# Fitting a nanobody to a GIY-YIG domain

The surface this nanobody covers is mostly loop, with some helix, and mixes aromatic and aliphatic side chains with polar groups and exposed backbone. It belongs to a GIY-YIG domain-containing protein from Pseudomonadota. All structures and binding changes here come from a computer model's assessment of predicted interfaces, not from measurements.

Target sequence: MPLDYVVYKLTFPNGKIYVGKDIGAQGHSLRYFGSWDNELVQKDFSDEQLRDFSIRKEIIFESKSKTEVSKKEGELILQLRSNVPSIGYNMTHRSQLSN

Starting nanobody: EVQLVESGGGLVQPGRSLTLSCAASGFNTLRYPMGWYRQAPGKQRELVAAIFAATTNYADSVKGRFTISRDNAKNSIYLQMNSLRPEDTALYYCARRNTDGDGDEYFYWGQGTQVTVSS

Folding the sequences together gives this model.
Amino acid sequence: MPLDYVVYKLTFPNGKIYVGKDIGAQGHSLRYFGSWDNELVQKDFSDEQLRDFSIRKEIIFESKSKTEVSKKEGELILQLRSNVPSIGYNMTHRSQLSN
Amino acid sequence: EVQLVESGGGLVQPGRSLTLSCAASGFNTLRYPMGWYRQAPGKQRELVAAIFAATTNYADSVKGRFTISRDNAKNSIYLQMNSLRPEDTALYYCARRNTDGDGDEYFYWGQGTQVTVSS
Repeated sequence: MPLDYVVYKLTFPNGKIYVGKDIGAQGHSLRYFGSWDNELVQKDFSDEQLRDFSIRKEIIFESKSKTEVSKKEGELILQLRSNVPSIGYNMTHRSQLSN
Repeated sequence: EVQLVESGGGLVQPGRSLTLSCAASGFNTLRYPMGWYRQAPGKQRELVAAIFAATTNYADSVKGRFTISRDNAKNSIYLQMNSLRPEDTALYYCARRNTDGDGDEYFYWGQGTQVTVSS
């Protein structure tokens, strides 16, 4: 069964995090992995580490409202500072902060 | 320079199996999120399976039947499709997820390989 709409947090093996949402949108997103800044991730892990690699996924908010989930995602990115490169892999792009 | 070449599609009977291959060039498949997508006639393209490093994930409709894998030596990803059903009929695409300098997501796509499941 698909979940309600969710905000999730990923924790990478080095402790850095990514906050994303899954609203069941159609199309071409890899919703199961999020849209983290892969340029930053690539720099943090060697090929050997990537061969033995786990990402922990936690559902940290859920709602039947897409609007609530989108708003909560933005709030949690700021609260957890996951858009700060030393802490996480969210993009620093300004649009992630809008309501 | 980045190329994704799918192969292995065909016409098969329900309940049978098929293996799709995606040969990648111009990058290391271990280091980028990749996946298989499919598009049935009149439908939107949908994610089937995704792989990044040692982590995989699947659409609910294919869990337990399909397996995504990577062969690092061949720089290729695969989709093993078991217990095929008519609703699996679609054009299957290999994809690599990218982000641009502004942090926006975009994809490199292969040309697709047709899978037709019909009695």

Residues are numbered sequentially along each chain, not by an antibody scheme. Each mutant is made from, and compared with, the current lead, meaning the best design so far.

## T55->V

What happens when CDR2's T55, which rests against target F33, becomes valine?

The mutant ranks better and becomes the current lead. V55 lies against target F53 and S54. Valine has a methyl where threonine has a hydroxyl, which probably suits these aromatic surroundings.

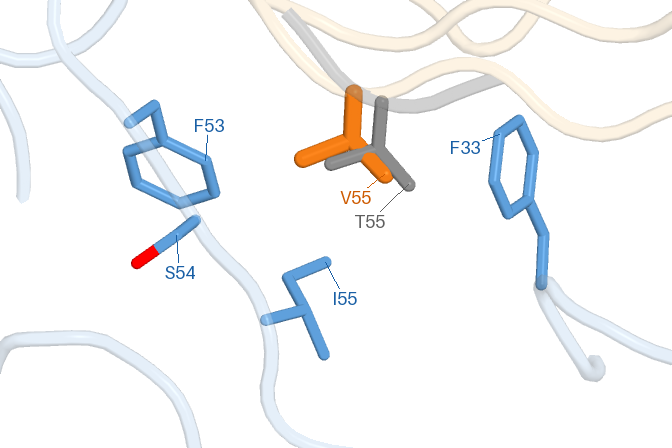
T55->V beside target F33, F53 and S54, with the old side chain gray, the new one orange and target residues blue. Dashes in these pictures mark polar contacts in a single prediction; the discussion ignores those that don't recur across predictions.

## A54->S, D102->N and E105->D

CDR2's A54 shares a backbone hydrogen bond with target L50 and touches target R51 and F53. In CDR3, D102 has no lasting partner and E105 hydrogen-bonds to target S35. How do serine, asparagine and aspartate fare in their places?

Predicted binding is improved, and all three are carried forward. S54 adds a hydrogen bond to the target's F53 backbone, N102 meets target M91, and D105 still bonds to target S35. Binder T99 gains backbone pairing with target N38, and binder G101 with target S35 and W36. CDR3 may be better seated, but no single replacement can take the credit.

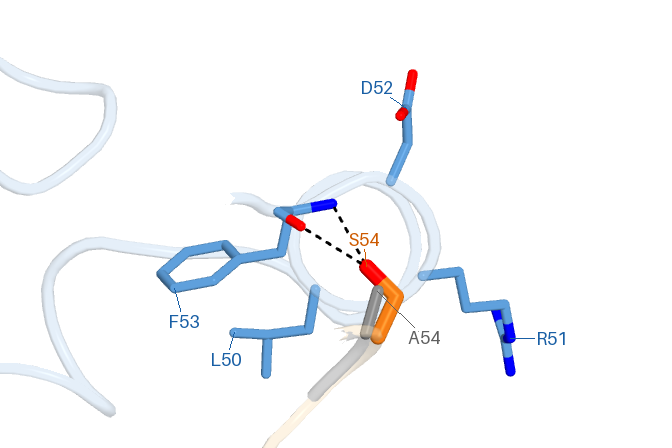
A54->S with target L50, R51, D52 and F53.

## G103->W

CDR3's G103 only grazes target Y18 and S35. What does tryptophan do here?

It ranks worse. W103 reaches target E73, but binder G101 loses its backbone bonds to target W36 and M91, and binder N102 leaves that methionine. The large ring probably disturbs the loop's fit.

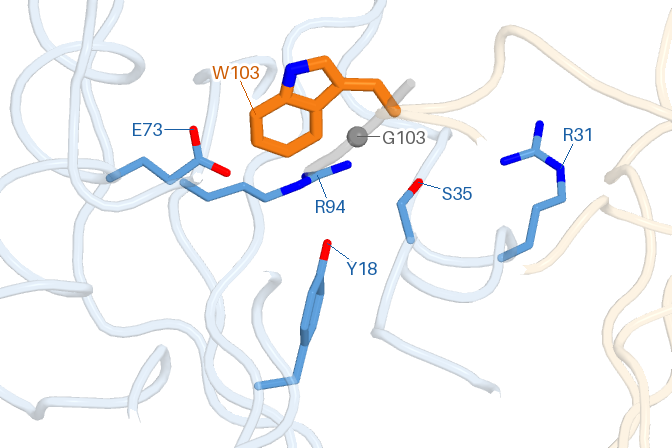
G103->W with target Y18, S35 and E73.

## D100->R

Does reversing the charge matter at CDR3's D100, which brushes target S35, W36, D37 and M91?

Yes, predicted binding is improved, and arginine joins the current lead. Its contacts are just as faint, so they do not explain the gain. A positive charge may simply be more welcome near the target's acidic D37.

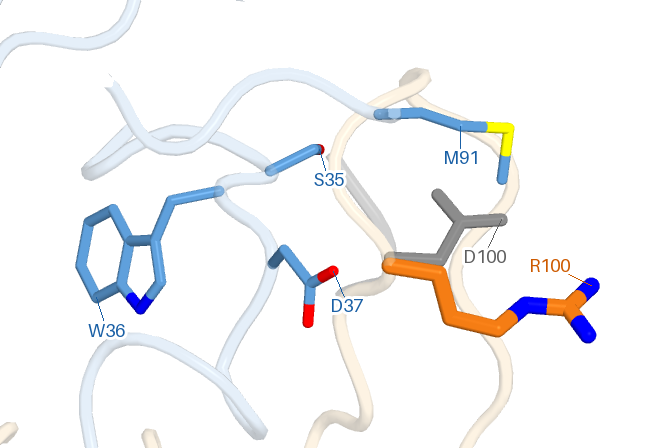
D100->R with target S35, W36, D37 and M91.

## S54->G

CDR2's S54 hydrogen-bonds to the target backbone at L50 and F53 and touches target R51. What if its side chain goes?

Predicted binding is reduced. G54 holds no steady contact, and binder V55 loses target F53. Even the backbone bond disappears, suggesting that glycine lets the turn loosen.

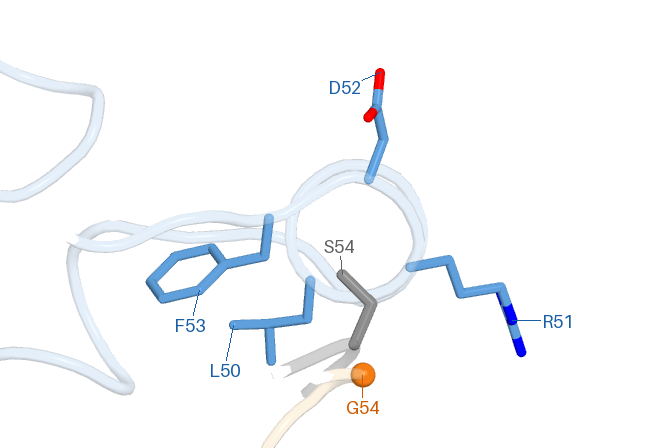
S54->G with target L50, R51, D52 and F53.

## R97->M

CDR3's R97 leans on target Y32 and hydrogen-bonds to target S35 and the G34 backbone. Can methionine stand in?

The mutant ranks worse. M97 finds no lasting partner, and binder G101 loses its backbone pairing, although binder R100 gains a salt bridge to target D37. Arginine's hydrogen bonds, which methionine cannot supply, probably help position the whole loop.

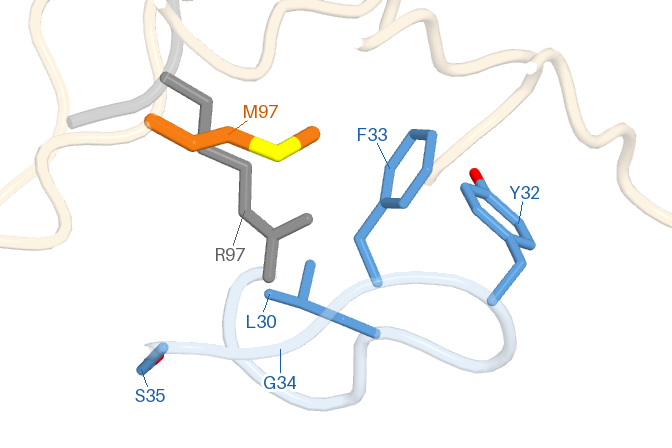
R97->M with target Y32, G34 and S35.

## L30->R, A50->V and G101->Q

CDR1's L30 touches target D47, L50 and R51, CDR2's A50 meets target F33, and CDR3's G101 pairs with the target backbone at S35, W36 and M91. What follows from putting in arginine, valine and glutamine?

The mutant ranks far worse and cannot be placed reliably on the target. All three residues grow at contact positions, so crowding is plausible, but their effects cannot be separated.

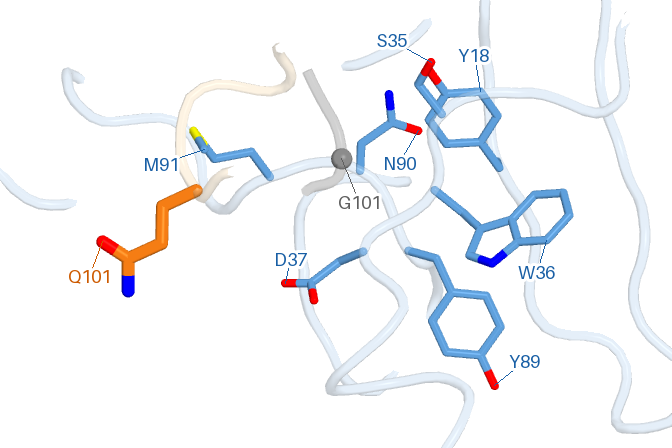
G101->Q laid onto the earlier design's pose, with target S35, W36 and M91.

## A59->Y

Does tyrosine make a difference at CDR2's A59, which has no regular contact with the target?

Predicted binding is essentially unchanged, and the current lead keeps alanine. Y59 finds no partner either, so the position seems to lie outside the interface.

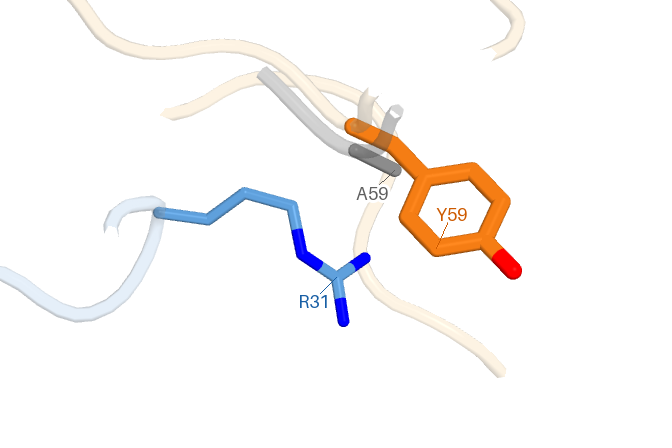
A59->Y with target R31.

## R100->W

CDR3's R100 skims target S35, W36, D37 and M91. How does tryptophan compare?

It ranks far worse. The nanobody shifts on the target, with W100 only brushing target E39 and M91. Binder R97 trades its hydrogen bond to target S35 for one to target W36, while binder T99 loses its hold on both. Lost charge and awkward bulk may each contribute.

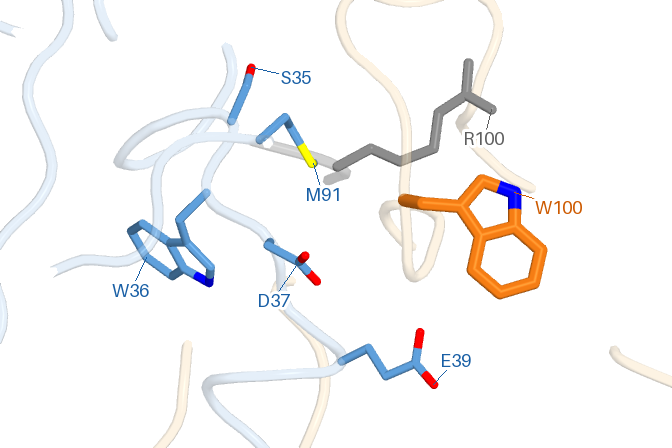
R100->W with target D37, E39 and M91.

## P33->G, T99->E and D105->Y

CDR1's P33 lightly touches target W36 and N38. In CDR3, T99 rests on target S35 and bonds to the target backbone at W36 and N38, while D105 hydrogen-bonds to that same serine. What do glycine, glutamate and tyrosine bring?

Predicted binding is sharply reduced, and no dependable complex emerges. Losing proline's rigidity or CDR3's short polar side chains could be responsible, but no one replacement can be blamed.

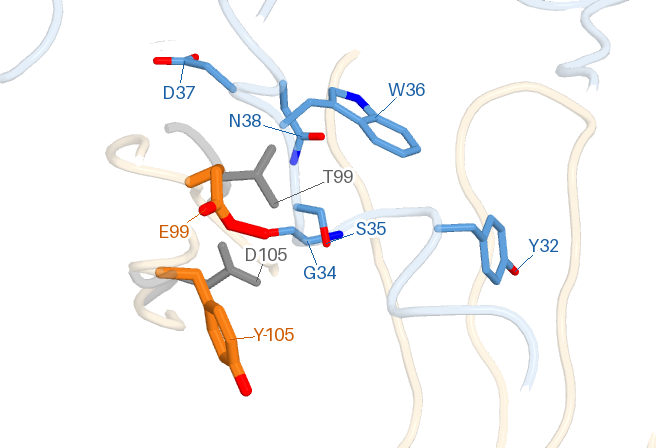
T99->E and D105->Y with target S35, W36 and N38.

## R31->Y

CDR1's R31 forms a salt bridge with target D47, hydrogen-bonds to target N38, Q42 and F45, and lies along target L50. Can tyrosine fill this role?

Only partly, as the mutant ranks worse. Y31 still touches target Q42 and L50 and hydrogen-bonds to target D47. The salt bridge and the bonds to the target's Q42 and F45 backbone are gone, which likely explains the cost.

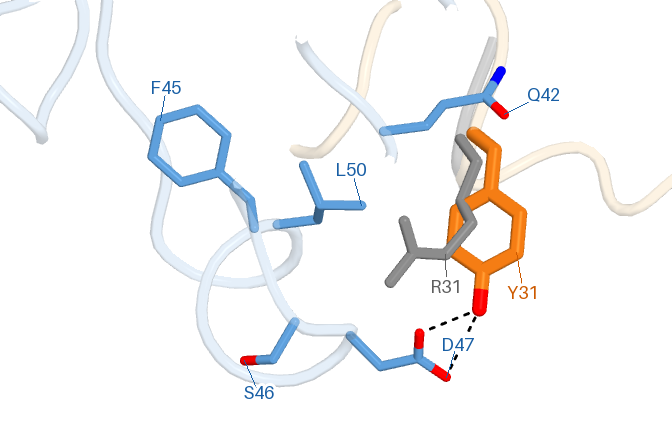
R31->Y with target Q42, F45, D47 and L50.

## R100->Q

What if CDR3's R100, in glancing contact with target S35, W36, D37 and M91, becomes neutral glutamine?

Predicted binding is reduced. Q100 just reaches target E39 and M91, while binder T99 and G101 lose hydrogen bonds to the target's S35–W36 backbone. Arginine outranks aspartate, tryptophan and glutamine here, suggesting that positive charge helps.

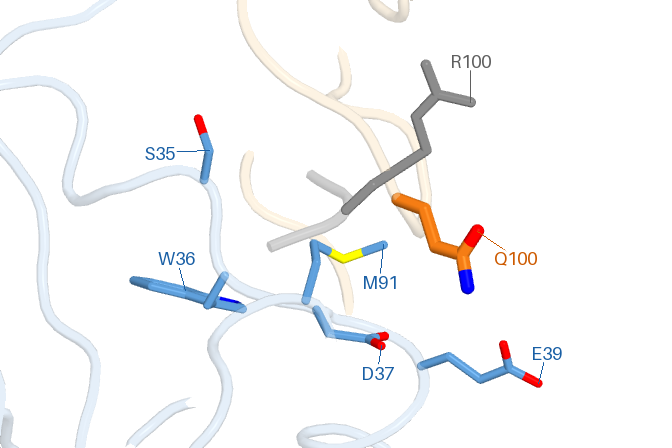
R100->Q with target D37, E39 and M91.

## N57->E

CDR2's N57 sits against target F33. How is glutamate received?

The mutant ranks about the same, so asparagine stays. E57 keeps the contact, which apparently tolerates extra length and a negative charge.

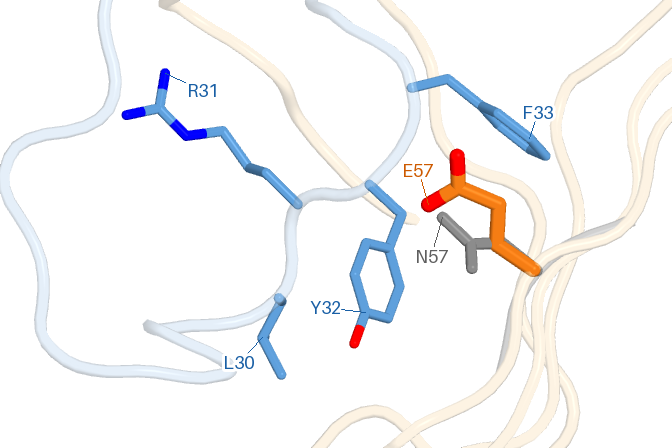
N57->E with target L30, R31, Y32 and F33.

## R97->G

What does glycine do in place of CDR3's R97, which touches target Y32 and hydrogen-bonds to target G34 and S35?

It greatly reduces predicted binding. G97 makes no steady contact, and binder T99 and G101 lose contacts along target S35–W36, though binder R100 gains a salt bridge to target E39. As with methionine, the loop seems to lose an anchor, and added flexibility may deepen the loss.

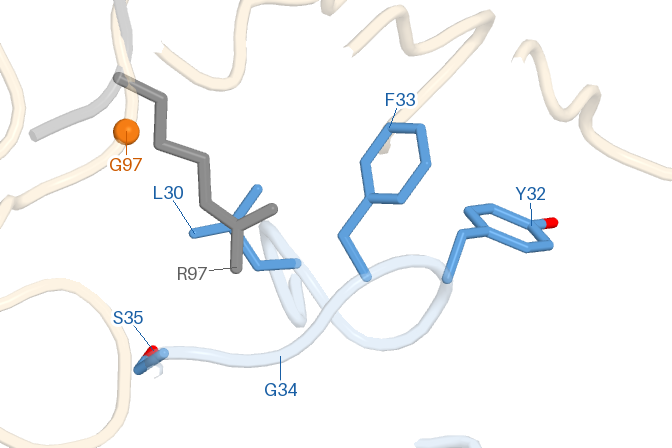
R97->G with target Y32, G34 and S35.

## F52->Y

CDR2's F52 nestles among target F33, W36, V41 and F53. Does tyrosine's extra hydroxyl matter?

Very much: the mutant ranks far worse, and its placement on the target becomes uncertain. This hydrophobic pocket probably lacks the room or the hydrogen-bond partner that a buried hydroxyl needs.

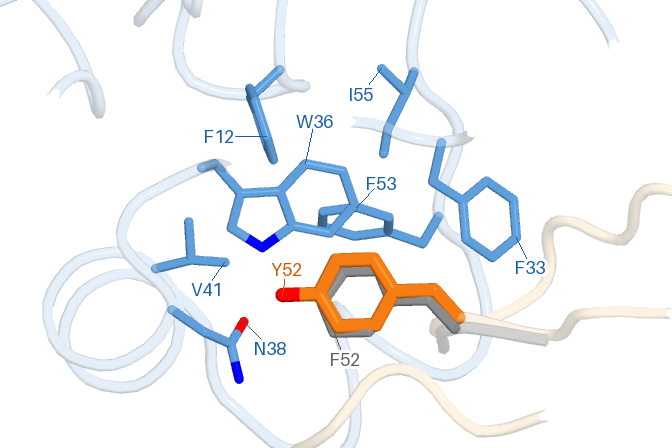
F52->Y laid onto the earlier design's pose, with target F33, W36, V41 and F53.

## A53->M

CDR2's A53 touches target L50 and F53. What comes of the longer methionine?

Predicted binding is strongly reduced. M53 keeps both neighbors, but binder F52 loses target V41 and F53, and binder S54 loses its backbone bond to target L50. The added length probably props CDR2 away from the pocket.

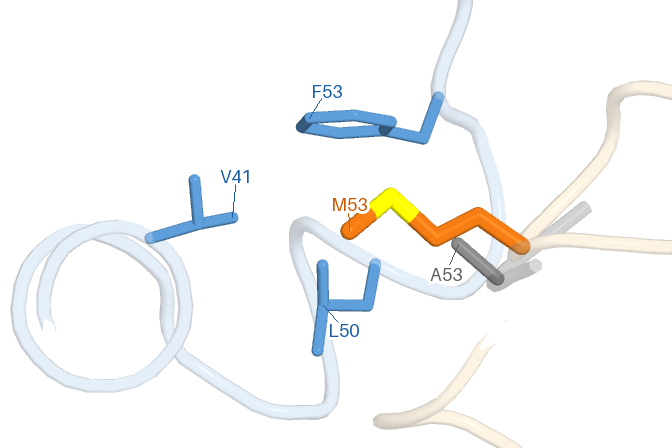
A53->M with target V41, L50 and F53.

## N28->K, N57->R and T99->W

CDR1's N28 grazes target D47, CDR2's N57 touches target F33, and CDR3's T99 engages target S35, W36 and N38. How do lysine, arginine and tryptophan fare together?

They rank far worse, leaving no trustworthy model of the complex. Tryptophan may not fit where threonine approaches the target backbone, though either new positive charge could also matter.

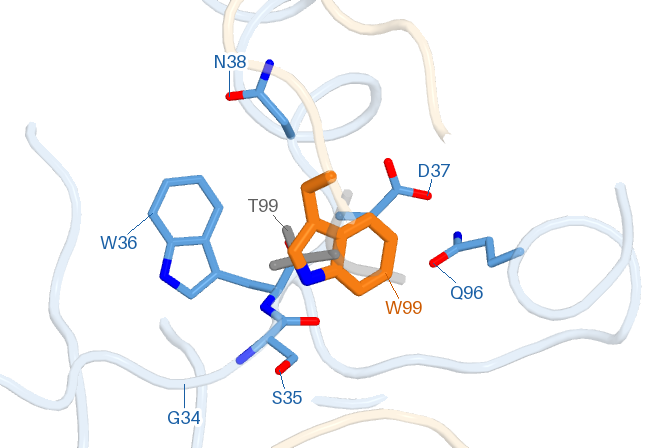
T99->W with target S35, W36, D37 and N38.

## P33->Y, V55->F and N102->Y

CDR1's P33 brushes target W36 and N38, CDR2's V55 lies on target F33, F53 and S54, and CDR3's N102 meets target M91. What if all three become aromatic?

The mutant ranks far worse. Y33 reaches target F33 and F55 adds target I55, while Y102 loses target M91. The contacts, mostly gains, do not explain so large a drop; strain from fitting the rings is one possibility.

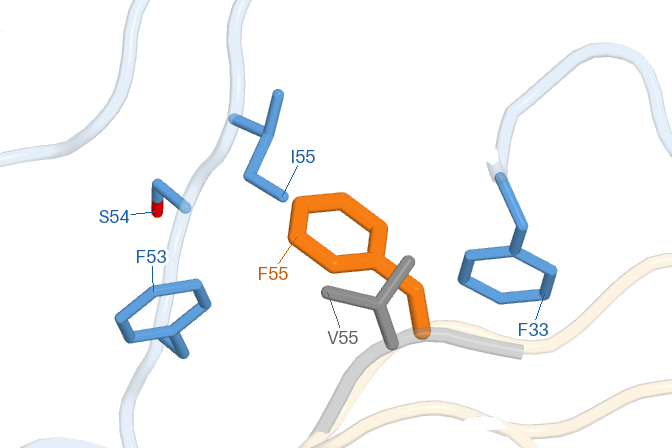
V55->F with target F33, F53, S54 and I55.

## R31->S

CDR1's R31 pairs its charge with target D47 and also engages target N38, Q42, F45 and L50. What happens with serine?

Predicted binding is severely reduced, and the model settles on no reliable arrangement. Serine lacks both arginine's charge and the bulk that tyrosine retains, which may explain the steeper fall.

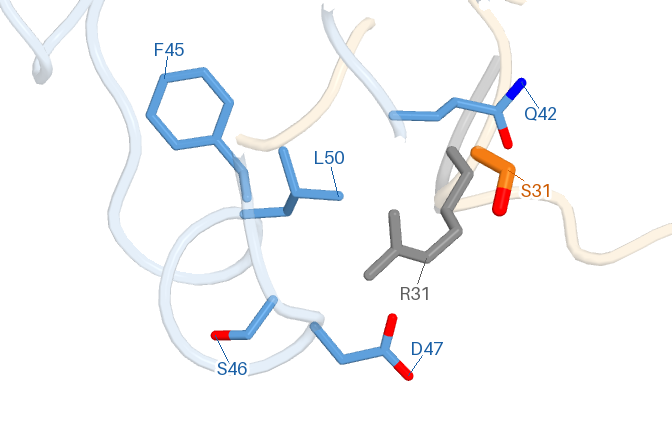
R31->S laid onto the earlier design's pose, with target Q42, F45, D47 and L50.

## The design with A54->S, T55->V, D100->R, D102->N and E105->D

The best design overall carries these five replacements. It ranks far better than the start, and its interface is predicted with confidence.

Final nanobody: EVQLVESGGGLVQPGRSLTLSCAASGFNTLRYPMGWYRQAPGKQRELVAAIFASVTNYADSVKGRFTISRDNAKNSIYLQMNSLRPEDTALYYCARRNTRGNGDDYFYWGQGTQVTVSS

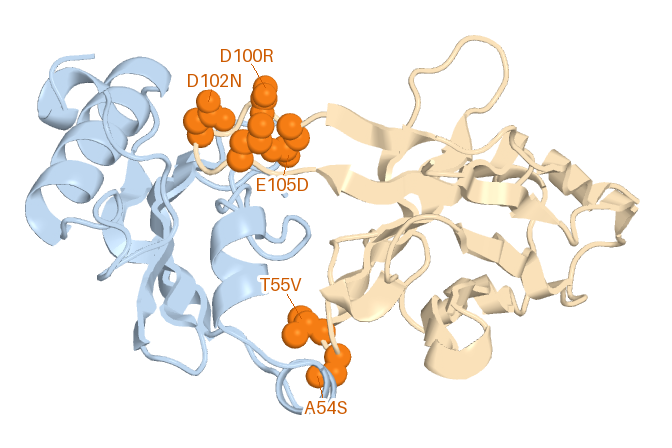
The final complex, with the target pale blue, the binder pale orange and side chains that differ from the start as orange spheres.

## What does this target want from a binder?

The predictions favor a close hydrophobic fit between CDR2 and the patch around target F33, W36 and F53. On the binder, that means phenylalanine at 52, small alanine at 53, serine rather than glycine at 54, and valine at 55. In CDR1 they favor arginine at 31, reaching target D47 and the nearby backbone.

In CDR3 they favor a loop that hydrogen-bonds along target G34 to N38 through binder R97, T99, G101 and D105, with arginine at 100 near the target's acidic D37. The evidence for binder positions 99, 101, 102 and 105 comes only from combined replacements, so their needs are less certain.

Binder positions 57 and 59 accept glutamate and tyrosine, respectively, without predicted gain. The predictions argue against replacing the binder's arginines at 31, 97 or 100, adding a hydroxyl at 52, lengthening 53, or loading CDR3 with large rings.